Interviewer: The target is the molybdopterin synthase sulfur carrier subunit from Gammaproteobacteria: MKVKVVYLARLSEDIKKSEEYVDIKDGTKISGLYDFLGLGAYGYDIFAAQNAVHASFDSIIRDNDEIAFFPTITGG

The starting antibody Fv, numbered sequentially along each chain, is: VH: EVQLVQSGAEVKKPGSSVKVSCKASGYDMDVIFIHWVRQAPGQGLEWIGEIFIVYDKANYNQKFKDRATLTVDKSTSTAYMELSSLRSEDTAVYYCARVGGETTRGLALGIWGQGTLVTVSS VL: DIQMTQSPSSVSASVGDRVTITCKASQGVGDTVAWYQQKPGKSPKLLIYASDNLASGVPSRFSDSGSGTDFTLTISSLQPEDFATYFCQQHYRGTFTFGGGTKVEIK

Co-folded model of the target and the binder:
């Protein structure tokens, strides 16, 4: 299935992309997409929105979804 | 540390509107969801909706969809909840809340404002 | 439209007792349930998120279990500071629903 991935704020700068399209296996959760994209490598907490709705990483992704990944806003 | 600071208590007449503010008193608020939850006296918690600040897009509990408006002023890092056509059953403490940095599962509201009491009386 | 039915509505217990609170969802919610403690005049405080993950600073006497539709919060040995109201919360398919609350009173 095809998914639009959007990277917001600091994450967009660190990954050097604002968006991309990804082909993933049907039934993939947001956690699976997070792992596939290697987003754990940036060393800060990352949150998700699914079609502009705040989404848990346990949410199942559907064909043509937009998944936005964004960092925590607390800089410490 | 991040805190959510809400506007003060309000007393309103039936049929009027109220607008409650919620200001982040820490760093960057640019890419978060703010959730709104209310609690009538002696009652449970009720989710009103959420706003995604980056897209300025709100999603509502169906119960409130016709009367609630969630907005944000990005320049002041302030979210607003407006509730119109007030009635006595809208008397409640209104909270803003956000996730507390937990990323592995679920959406859990770890950071809460102090609450705003709205009293609707004739 | 998911309802969370929480029981009991109140419980009286002694210090050291085991307390169990249940929430039942009207349909499956996976493991998206969180638990909150609220003391009078205070905002809710997150205890447990995403099934058995304790929030920072929460004592290990708090635990939960369950999946699908049936969830439990357990306080293994009740302490005086645990006098409070407890709420479950689900997040499934973009909605948040809270249980009706359980008031824990110390005998």
């Amino acid at each position: 299935m095809k998914v639009k991935v959007v990277y917001l704020a600091r994450l967009s700068e660190d990954i050097k992309k604002s968006e991309e399209y990804v082909d993933i296996k049907d039934g993939t959760k947001i956690s699976g997409l997070y792992d596939f994209l290697g987003l754990g490598a940036y060393g800060y907490d990352i949150f998700a929105a699914q079609n502009a709705v705040h989404a848990s990483f346990d949410s199942i992704i559907r064909d043509n979804d937009e998944i936005a990944f964004f960092p925590t806003i607390t800089g410490g | 540390e991040v805190q959510l600071v809400q506007s003060g208590a309000e007393v309103k007449k039936p049929g009027s509107s109220v607008k409650v503010s919620c200001k982040a008193s820490g760093y960057d608020m640019d890419v978060i969801f703010i959730h709104w939850v209310r609690q009538a006296p002696g009652q449970g918690l009720e989710w009103i909706g959420e706003i995604f600040i980056v897209y300025d897009k709100a999603n509502y509990n169906q119960k409130f969809k016709d009367r609630a408006t969630l907005t944000v002023d990005k320049s002041t890092s302030t979210a607003y909840m407006e509730l119109s056509s007030l009635r006595s059953e809208d008397t409640a403490v209104y909270y803003c809340a956000r996730v507390g940095g937990e990323t592995t599962r679920g959406l859990a509201l770890g950071i809460w404002g102090q609450g705003t009491l709205v009293t609707v009386s004739s | 439209d998911i309802q969370m039915t929480q029981s009991p509505s109140s419980v009286s217990a002694s210090v050291g007792d085991r307390v169990t609170i249940t929430c039942k969802a009207s349909q499956g919610v996976g493991d998206t349930v969180a638990w909150y403690q609220q003391k009078p005049g205070k905002s809710p405080k997150l205890l447990i998120y995403a099934s058995d993950n304790l929030a920072s600073g929460v004592p290990s006497r708090f635990s939960d279990s369950g999946s699908g539709t049936d969830f439990t919060l357990t306080i293994s040995s009740l302490q005086p500071e645990d006098f409070a109201t407890y709420f479950c919360q689900q997040h499934y398919r973009g909605t948040f629903t809270f249980g009706g609350g359980t008031k824990v009173e110390i005998k």

Designer: All structures here are computed, and their binding effects are predicted rather than measured.

Interviewer: In VH, Gly100 has no steady target contact and Arg105 grazes the target's Asp58. If VH p.Gly100Asp + p.Arg105Gly were the only difference, would binding remain the same?

Designer: No, predicted binding increases greatly, and this mutant becomes the parent for subsequent mutations. VH Gly105 forms backbone hydrogen bonds with target Ile46 and Phe57, and neighbouring VH Thr104 gains contacts with target Tyr34 and Asp45. VH Asp100 only brushes the target. Glycine probably lets the CDR-H3 loop lie closer, though neither mutation is tested alone.

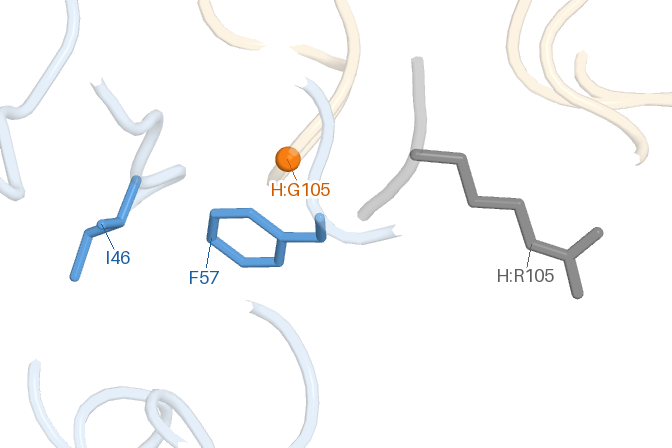
VH p.Arg105Gly near target Ile46 and Phe57, with the old binder overlaid on the new pose, the old side chain gray, the new residue orange and the target blue. Each close-up shows one of several predicted models, with close polar atoms joined by dashes; the text follows the consensus of the predictions, so the two can differ.

Interviewer: VH Tyr55 hydrogen-bonds to target Glu66, and VH Thr104 to target Asp45 and Ile46. What would you expect from VH p.Tyr55Trp + p.Thr104Ser?

Designer: Much weaker predicted binding. The tryptophan rests against target Val6, Ala52, Glu66 and Ala68 but lacks the hydrogen bond, while the serine makes no steady contact. Serine keeps a hydroxyl, so threonine's methyl group may help seat the loop.

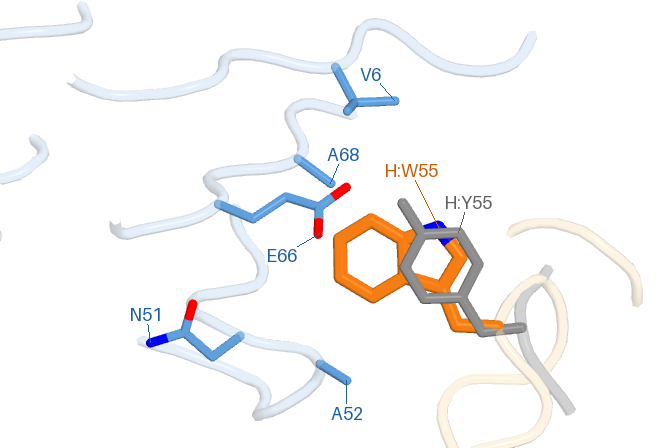
VH p.Tyr55Trp with target Val6, Ala52, Glu66 and Ala68.

Interviewer: In CDR-H1, VH Asp30 skims the target around Thr72, and VH Phe33 lies against target Ala49, Val53, His54 and Phe70. What consequence does VH p.Asp30Thr + p.Phe33Tyr have?

Designer: Predicted binding becomes much weaker. No reliable pose emerges, so contacts cannot explain it. One possibility is that this largely nonpolar patch has no room for an added hydroxyl.

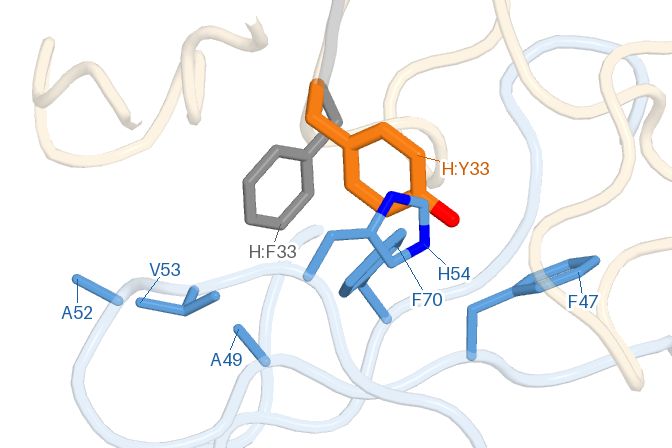
VH p.Phe33Tyr overlaid on the parent's pose, with target Ala49, Val53, His54 and Phe70.

Interviewer: VH Ile32 touches target Phe70, VH Glu50 hydrogen-bonds to the backbone of target His54, and VH Lys57 meets target Ala52. With VH p.Ile32Met + p.Glu50Leu + p.Lys57Val, would binding stay the same?

Designer: No, it is predicted to fall sharply, and the antibody cannot be placed with confidence. Leucine cannot replace glutamate's hydrogen bond, which may contribute, but any of these mutations could be responsible.

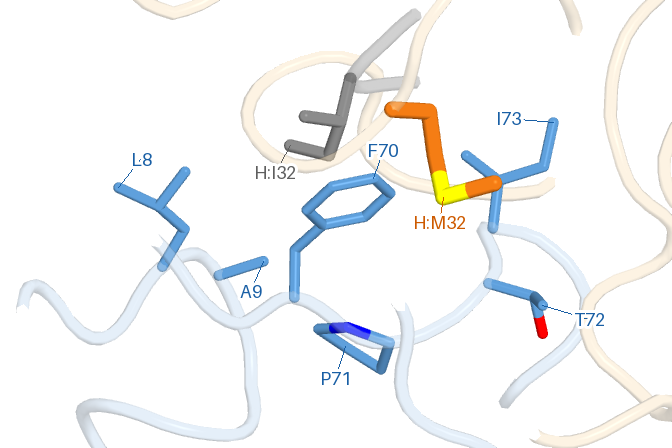
VH p.Ile32Met overlaid on the parent's pose, near target Phe70, Thr72 and Ile73.

Interviewer: VH Tyr55 bonds to target Glu66, VH Asn59 bonds to the backbone of target Ala52, and VH Gly106 grazes target Phe47 and His54. What should VH p.Tyr55Arg + p.Asn59Met + p.Gly106Ile do?

Designer: The prediction is much weaker binding, with no trustworthy pose to inspect. The mutant may sacrifice hydrogen bonds from CDR-H2 while crowding CDR-H3.

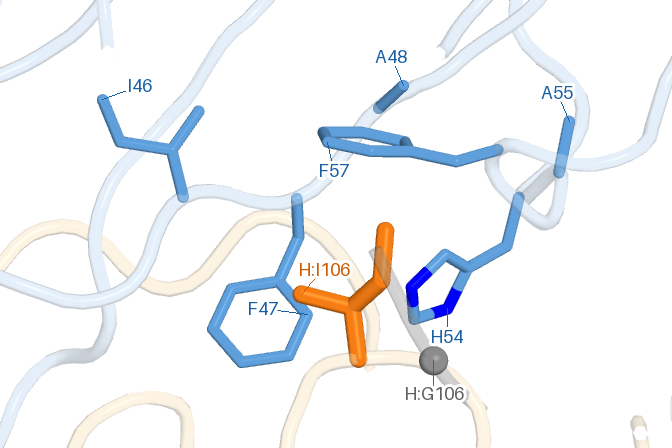
VH p.Gly106Ile overlaid on the parent's pose, near target Phe47, His54 and Phe57.

Interviewer: VH Val99 sits against target Phe47 and His54, VH Gly105 pairs with the target's backbone, and VL Val33 has no steady contact. How does VH p.Val99Thr + VH p.Gly105Arg + VL p.Val33Leu affect binding?

Designer: Modelled binding becomes far weaker. The threonine keeps valine's contacts, and the leucine stays off the target. The arginine loses glycine's backbone bonds, and VH Thr104 lets go of target Tyr34 and Asp45. That again suggests this stretch of loop needs glycine.

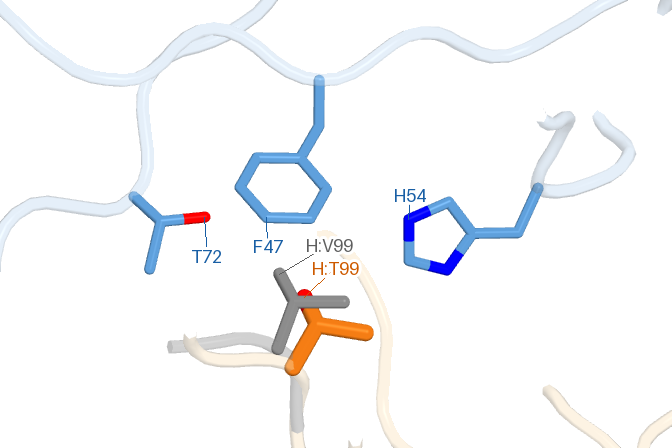
VH p.Val99Thr with target Phe47, His54 and Thr72.

Interviewer: VH Leu107 covers target His54, Ala55 and Ser56, sharing the histidine with VH Val99. Would binding be unchanged by VH p.Val99Pro + p.Leu107Ile?

Designer: No, a large decrease is predicted. Proline preserves valine's contacts, but isoleucine holds only target Ser56, and VH Thr104 again loses target Tyr34 and Asp45. Proline's rigidity or isoleucine's branching near the backbone may reshape the loop.

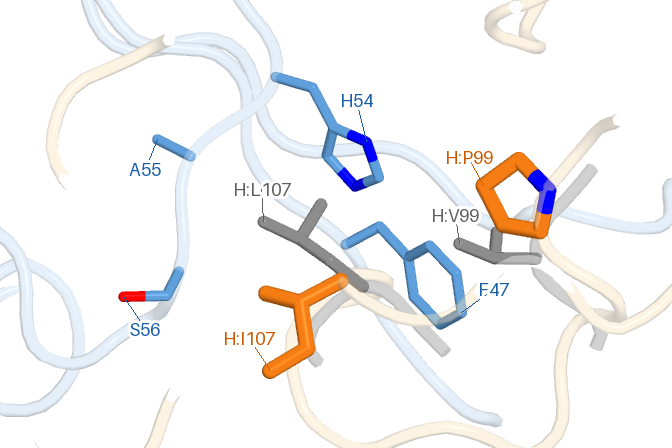
VH p.Val99Pro + p.Leu107Ile with target Phe47, His54, Ala55 and Ser56.

Interviewer: VH Tyr27 has no steady contact, and VH Gly106 only skims target Phe47 and His54. What do you expect of VH p.Tyr27Leu + p.Gly106Trp?

Designer: I expect weaker binding. The leucine brushes target Thr74 and the tryptophan reaches target Asp58, but VH Thr104 loses its packing against target Tyr34 and its backbone bond to Asp45. The bulky ring may gain its contact by displacing more useful ones.

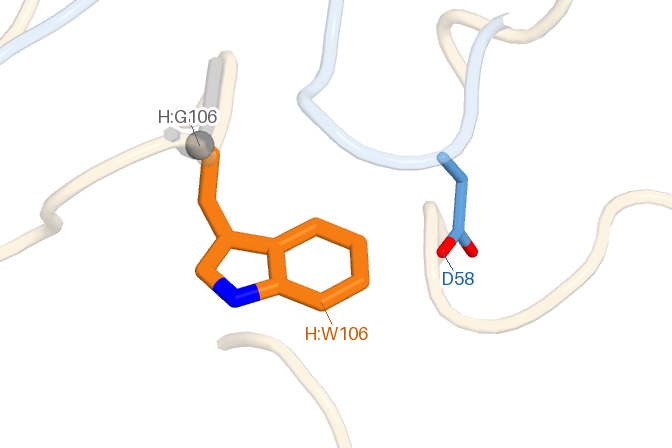
VH p.Gly106Trp with target Asp58.

Interviewer: VH Ile32 contacts target Phe70, and VH His35 hydrogen-bonds to target His54. What follows from VH p.Ile32Met + p.His35Ile?

Designer: Computed binding becomes much weaker. Neither new residue holds a steady contact, and VH Glu50 also loses its bond to target His54. The polar partners of that histidine may work as a unit.

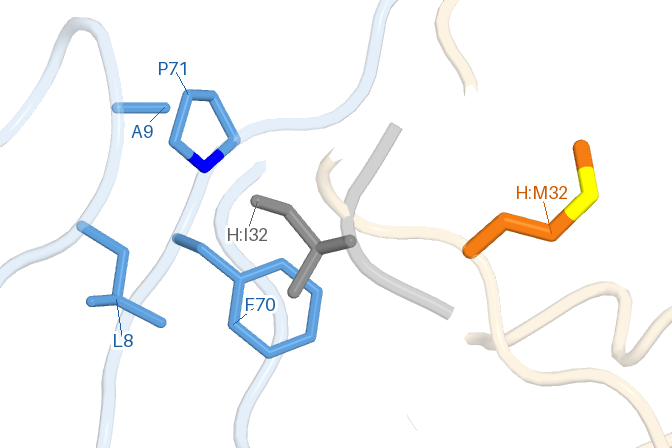
VH p.Ile32Met with target Leu8, Ala9, Phe70 and Pro71.

Interviewer: VH Tyr55 lies against target Ala52 and bonds to Glu66, while VH Glu102 grazes target Asp45. Would binding hold steady with VH p.Tyr55Leu + p.Glu102Lys?

Designer: No, it is predicted to decrease. The leucine scarcely reaches target Ala52, and the lysine only brushes target Asp45 and Phe47, forming no salt bridge. Losing tyrosine's reach and hydroxyl is a plausible cause.

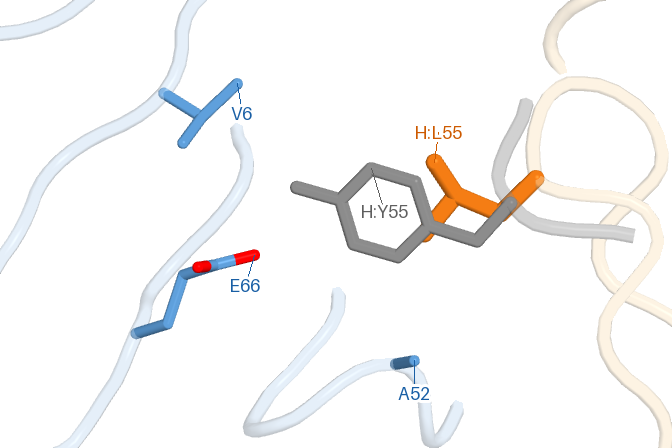
VH p.Tyr55Leu with target Val6, Ala52 and Glu66.

Interviewer: VH Thr103 lightly touches target Asp45 and Phe47, VH Gly106 grazes target Phe47 and His54, and VL Thr32 has no steady contact. What would you expect from VH p.Thr103Gly + VH p.Gly106Ser + VL p.Thr32Asn?

Designer: Much stronger predicted binding, so this mutant becomes the parent. VH Gly103 bonds through its backbone to target Asp45, and VL Asn32 hydrogen-bonds to target Ser56 and Asp58. VH Ser106 remains a marginal contact. Glycine's flexibility and asparagine's longer polar side chain may both help, but their shares cannot be separated.

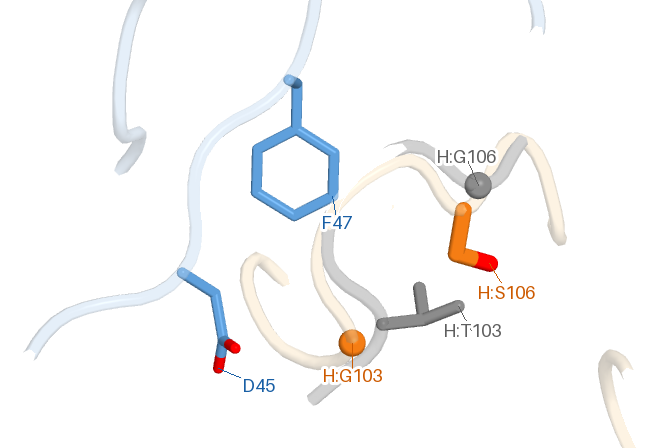
VH p.Thr103Gly + p.Gly106Ser with target Asp45 and Phe47.

Interviewer: Now VH Gly103 bonds to target Asp45, VH Gly105 bonds to target Ile46, and VH Leu107 spans target His54 to Ser56. Would VH p.Gly103Asn + p.Gly105Val + p.Leu107Gln leave binding as it is?

Designer: No, predicted binding drops steeply, with no dependable pose. Replacing the glycines may restrict the loop's shape, while glutamine puts a polar group where leucine supplies nonpolar packing.

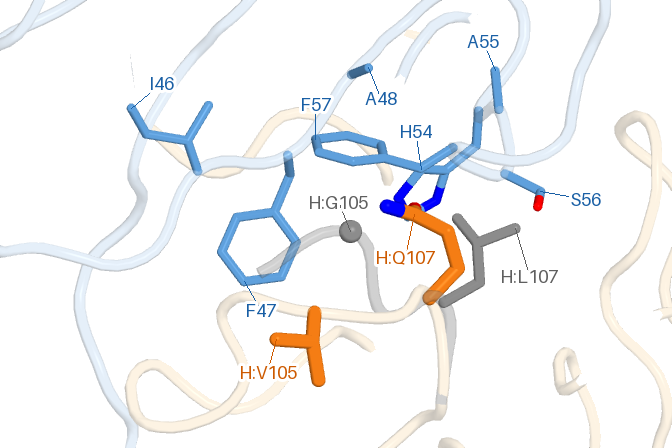
VH p.Gly105Val + p.Leu107Gln overlaid on the parent's pose, near target Ile46, His54, Ala55 and Ser56.

Interviewer: VH Phe33 nestles among target Ala49, Ala52, Val53, His54 and Phe70, and VH Glu102 touches target Thr74. What consequence does VH p.Phe33Leu + p.Glu102Tyr have?

Designer: Binding is predicted to become far weaker. The leucine retains only target His54, and the tyrosine merely skims target Asp45. Being hydrophobic seems insufficient at VH position 33, where the broad, flat ring probably matters.

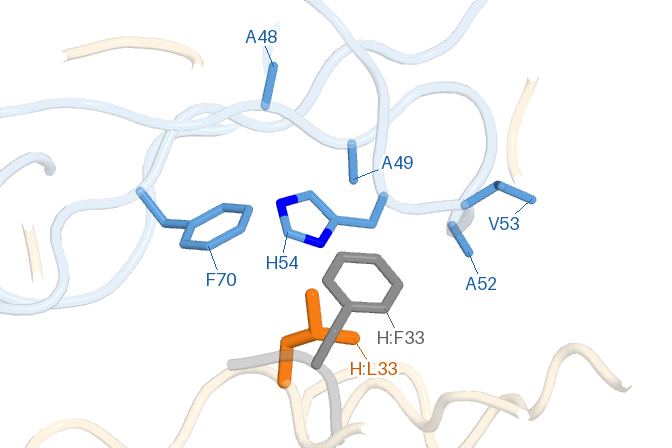
VH p.Phe33Leu with target Ala49, Ala52, Val53, His54 and Phe70.

Interviewer: VH Asn59 bonds to the backbone of target Ala52, and VL Gly30 grazes target Asp58. What might VH p.Asn59Leu + VL p.Gly30Asn do?

Designer: It is expected to weaken binding. The leucine leans on target Val53, and VL Asn30 gains a hydrogen bond to target Asp58. These apparently fail to offset the lost backbone bond, though contacts also shift elsewhere.

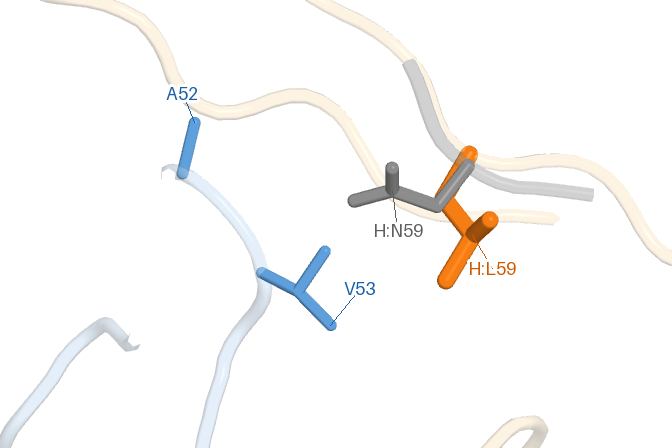
VH p.Asn59Leu with target Ala52 and Val53.

Interviewer: VH Asp100 and VH Gly105 pair backbone to backbone with target Gly75 and Ile46, respectively. If VH p.Asp100His + p.Gly105Val were the only difference, would binding remain the same?

Designer: No, modelled binding decreases greatly. Both bonds disappear, leaving the histidine brushing target Phe47 and the valine against target Phe57. The larger side chains may hold the backbones apart.

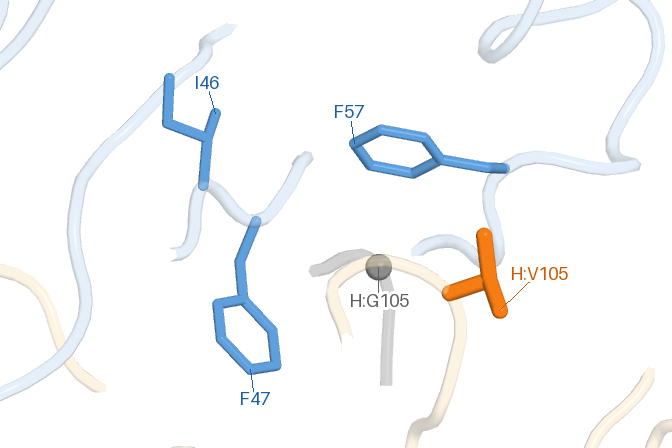
VH p.Gly105Val with target Ile46, Phe47 and Phe57.

Interviewer: VH Asp100 bonds to target Gly75, VH Gly103 bonds to target Asp45, and VH Thr104 engages target Tyr34, Asp45, Ile46 and Phe57. What does VH p.Asp100Gly + p.Gly103Arg + p.Thr104Pro do to binding?

Designer: Predicted binding becomes much weaker. The glycine has no steady contact, the arginine only grazes target Asp45 and Phe47, and the proline keeps just target Phe57. Proline lacks both a backbone NH and a hydroxyl, which probably accounts for part of the loss.

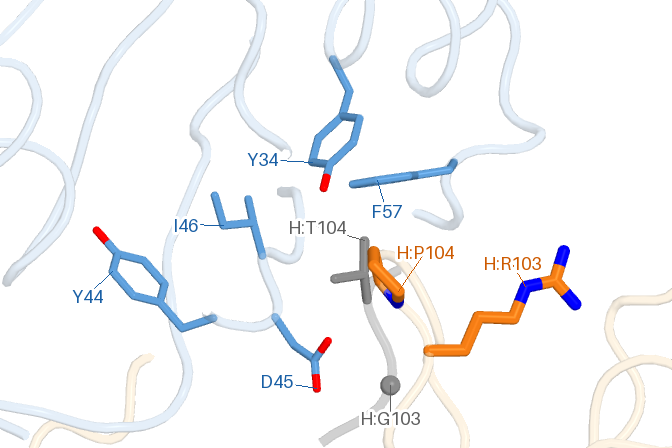
VH p.Gly103Arg + p.Thr104Pro with target Tyr34, Asp45, Ile46 and Phe57.

Interviewer: Which design comes out best overall?

Designer: The one carrying VH p.Gly100Asp + p.Thr103Gly + p.Arg105Gly + p.Gly106Ser and VL p.Thr32Asn. It has a confidently modelled interface and is predicted to bind far better than the start: VH: EVQLVQSGAEVKKPGSSVKVSCKASGYDMDVIFIHWVRQAPGQGLEWIGEIFIVYDKANYNQKFKDRATLTVDKSTSTAYMELSSLRSEDTAVYYCARVDGEGTGSLALGIWGQGTLVTVSS VL: DIQMTQSPSSVSASVGDRVTITCKASQGVGDNVAWYQQKPGKSPKLLIYASDNLASGVPSRFSDSGSGTDFTLTISSLQPEDFATYFCQQHYRGTFTFGGGTKVEIK

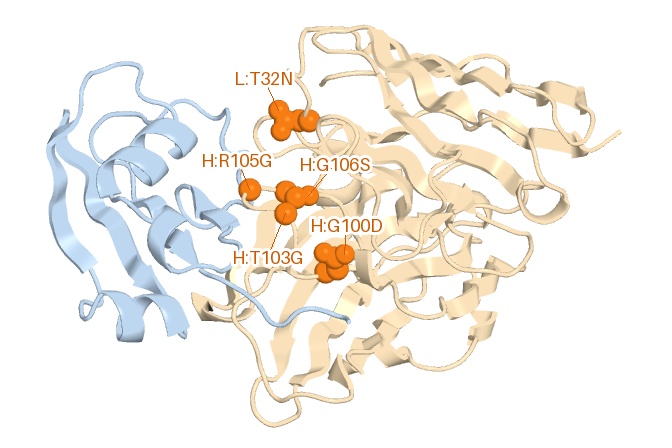
The final complex, with the target pale blue, the binder pale orange and the mutated side chains as orange spheres.

Interviewer: What does this target want from a binder?

Designer: The predictions favor a CDR-H3 that lies close against target Asp45 and Ile46. In VH, that means glycines at 103 and 105, Thr104 for both packing and hydrogen bonds, and a small residue at 106. VH Leu107 covers target His54 to Ser56, while the backbone of VH Asp100 meets the target's tail.

They also favor phenylalanine at VH 33 on the patch around target Ala49 and Phe70, along with well-placed polar partners: VH His35 and Glu50 for target His54, VH Tyr55 for target Glu66, VH Asn59 for the backbone of target Ala52, and VL Asn32 for target Ser56 and Asp58.

They disfavor added bulk or proline in CDR-H3, and trading hydrogen bonds for nonpolar contact. Even conservative swaps at VH 33, 104 and 107 appear in mutants that fare poorly. Every mutant combines mutations, however, so each single-position preference remains an inference.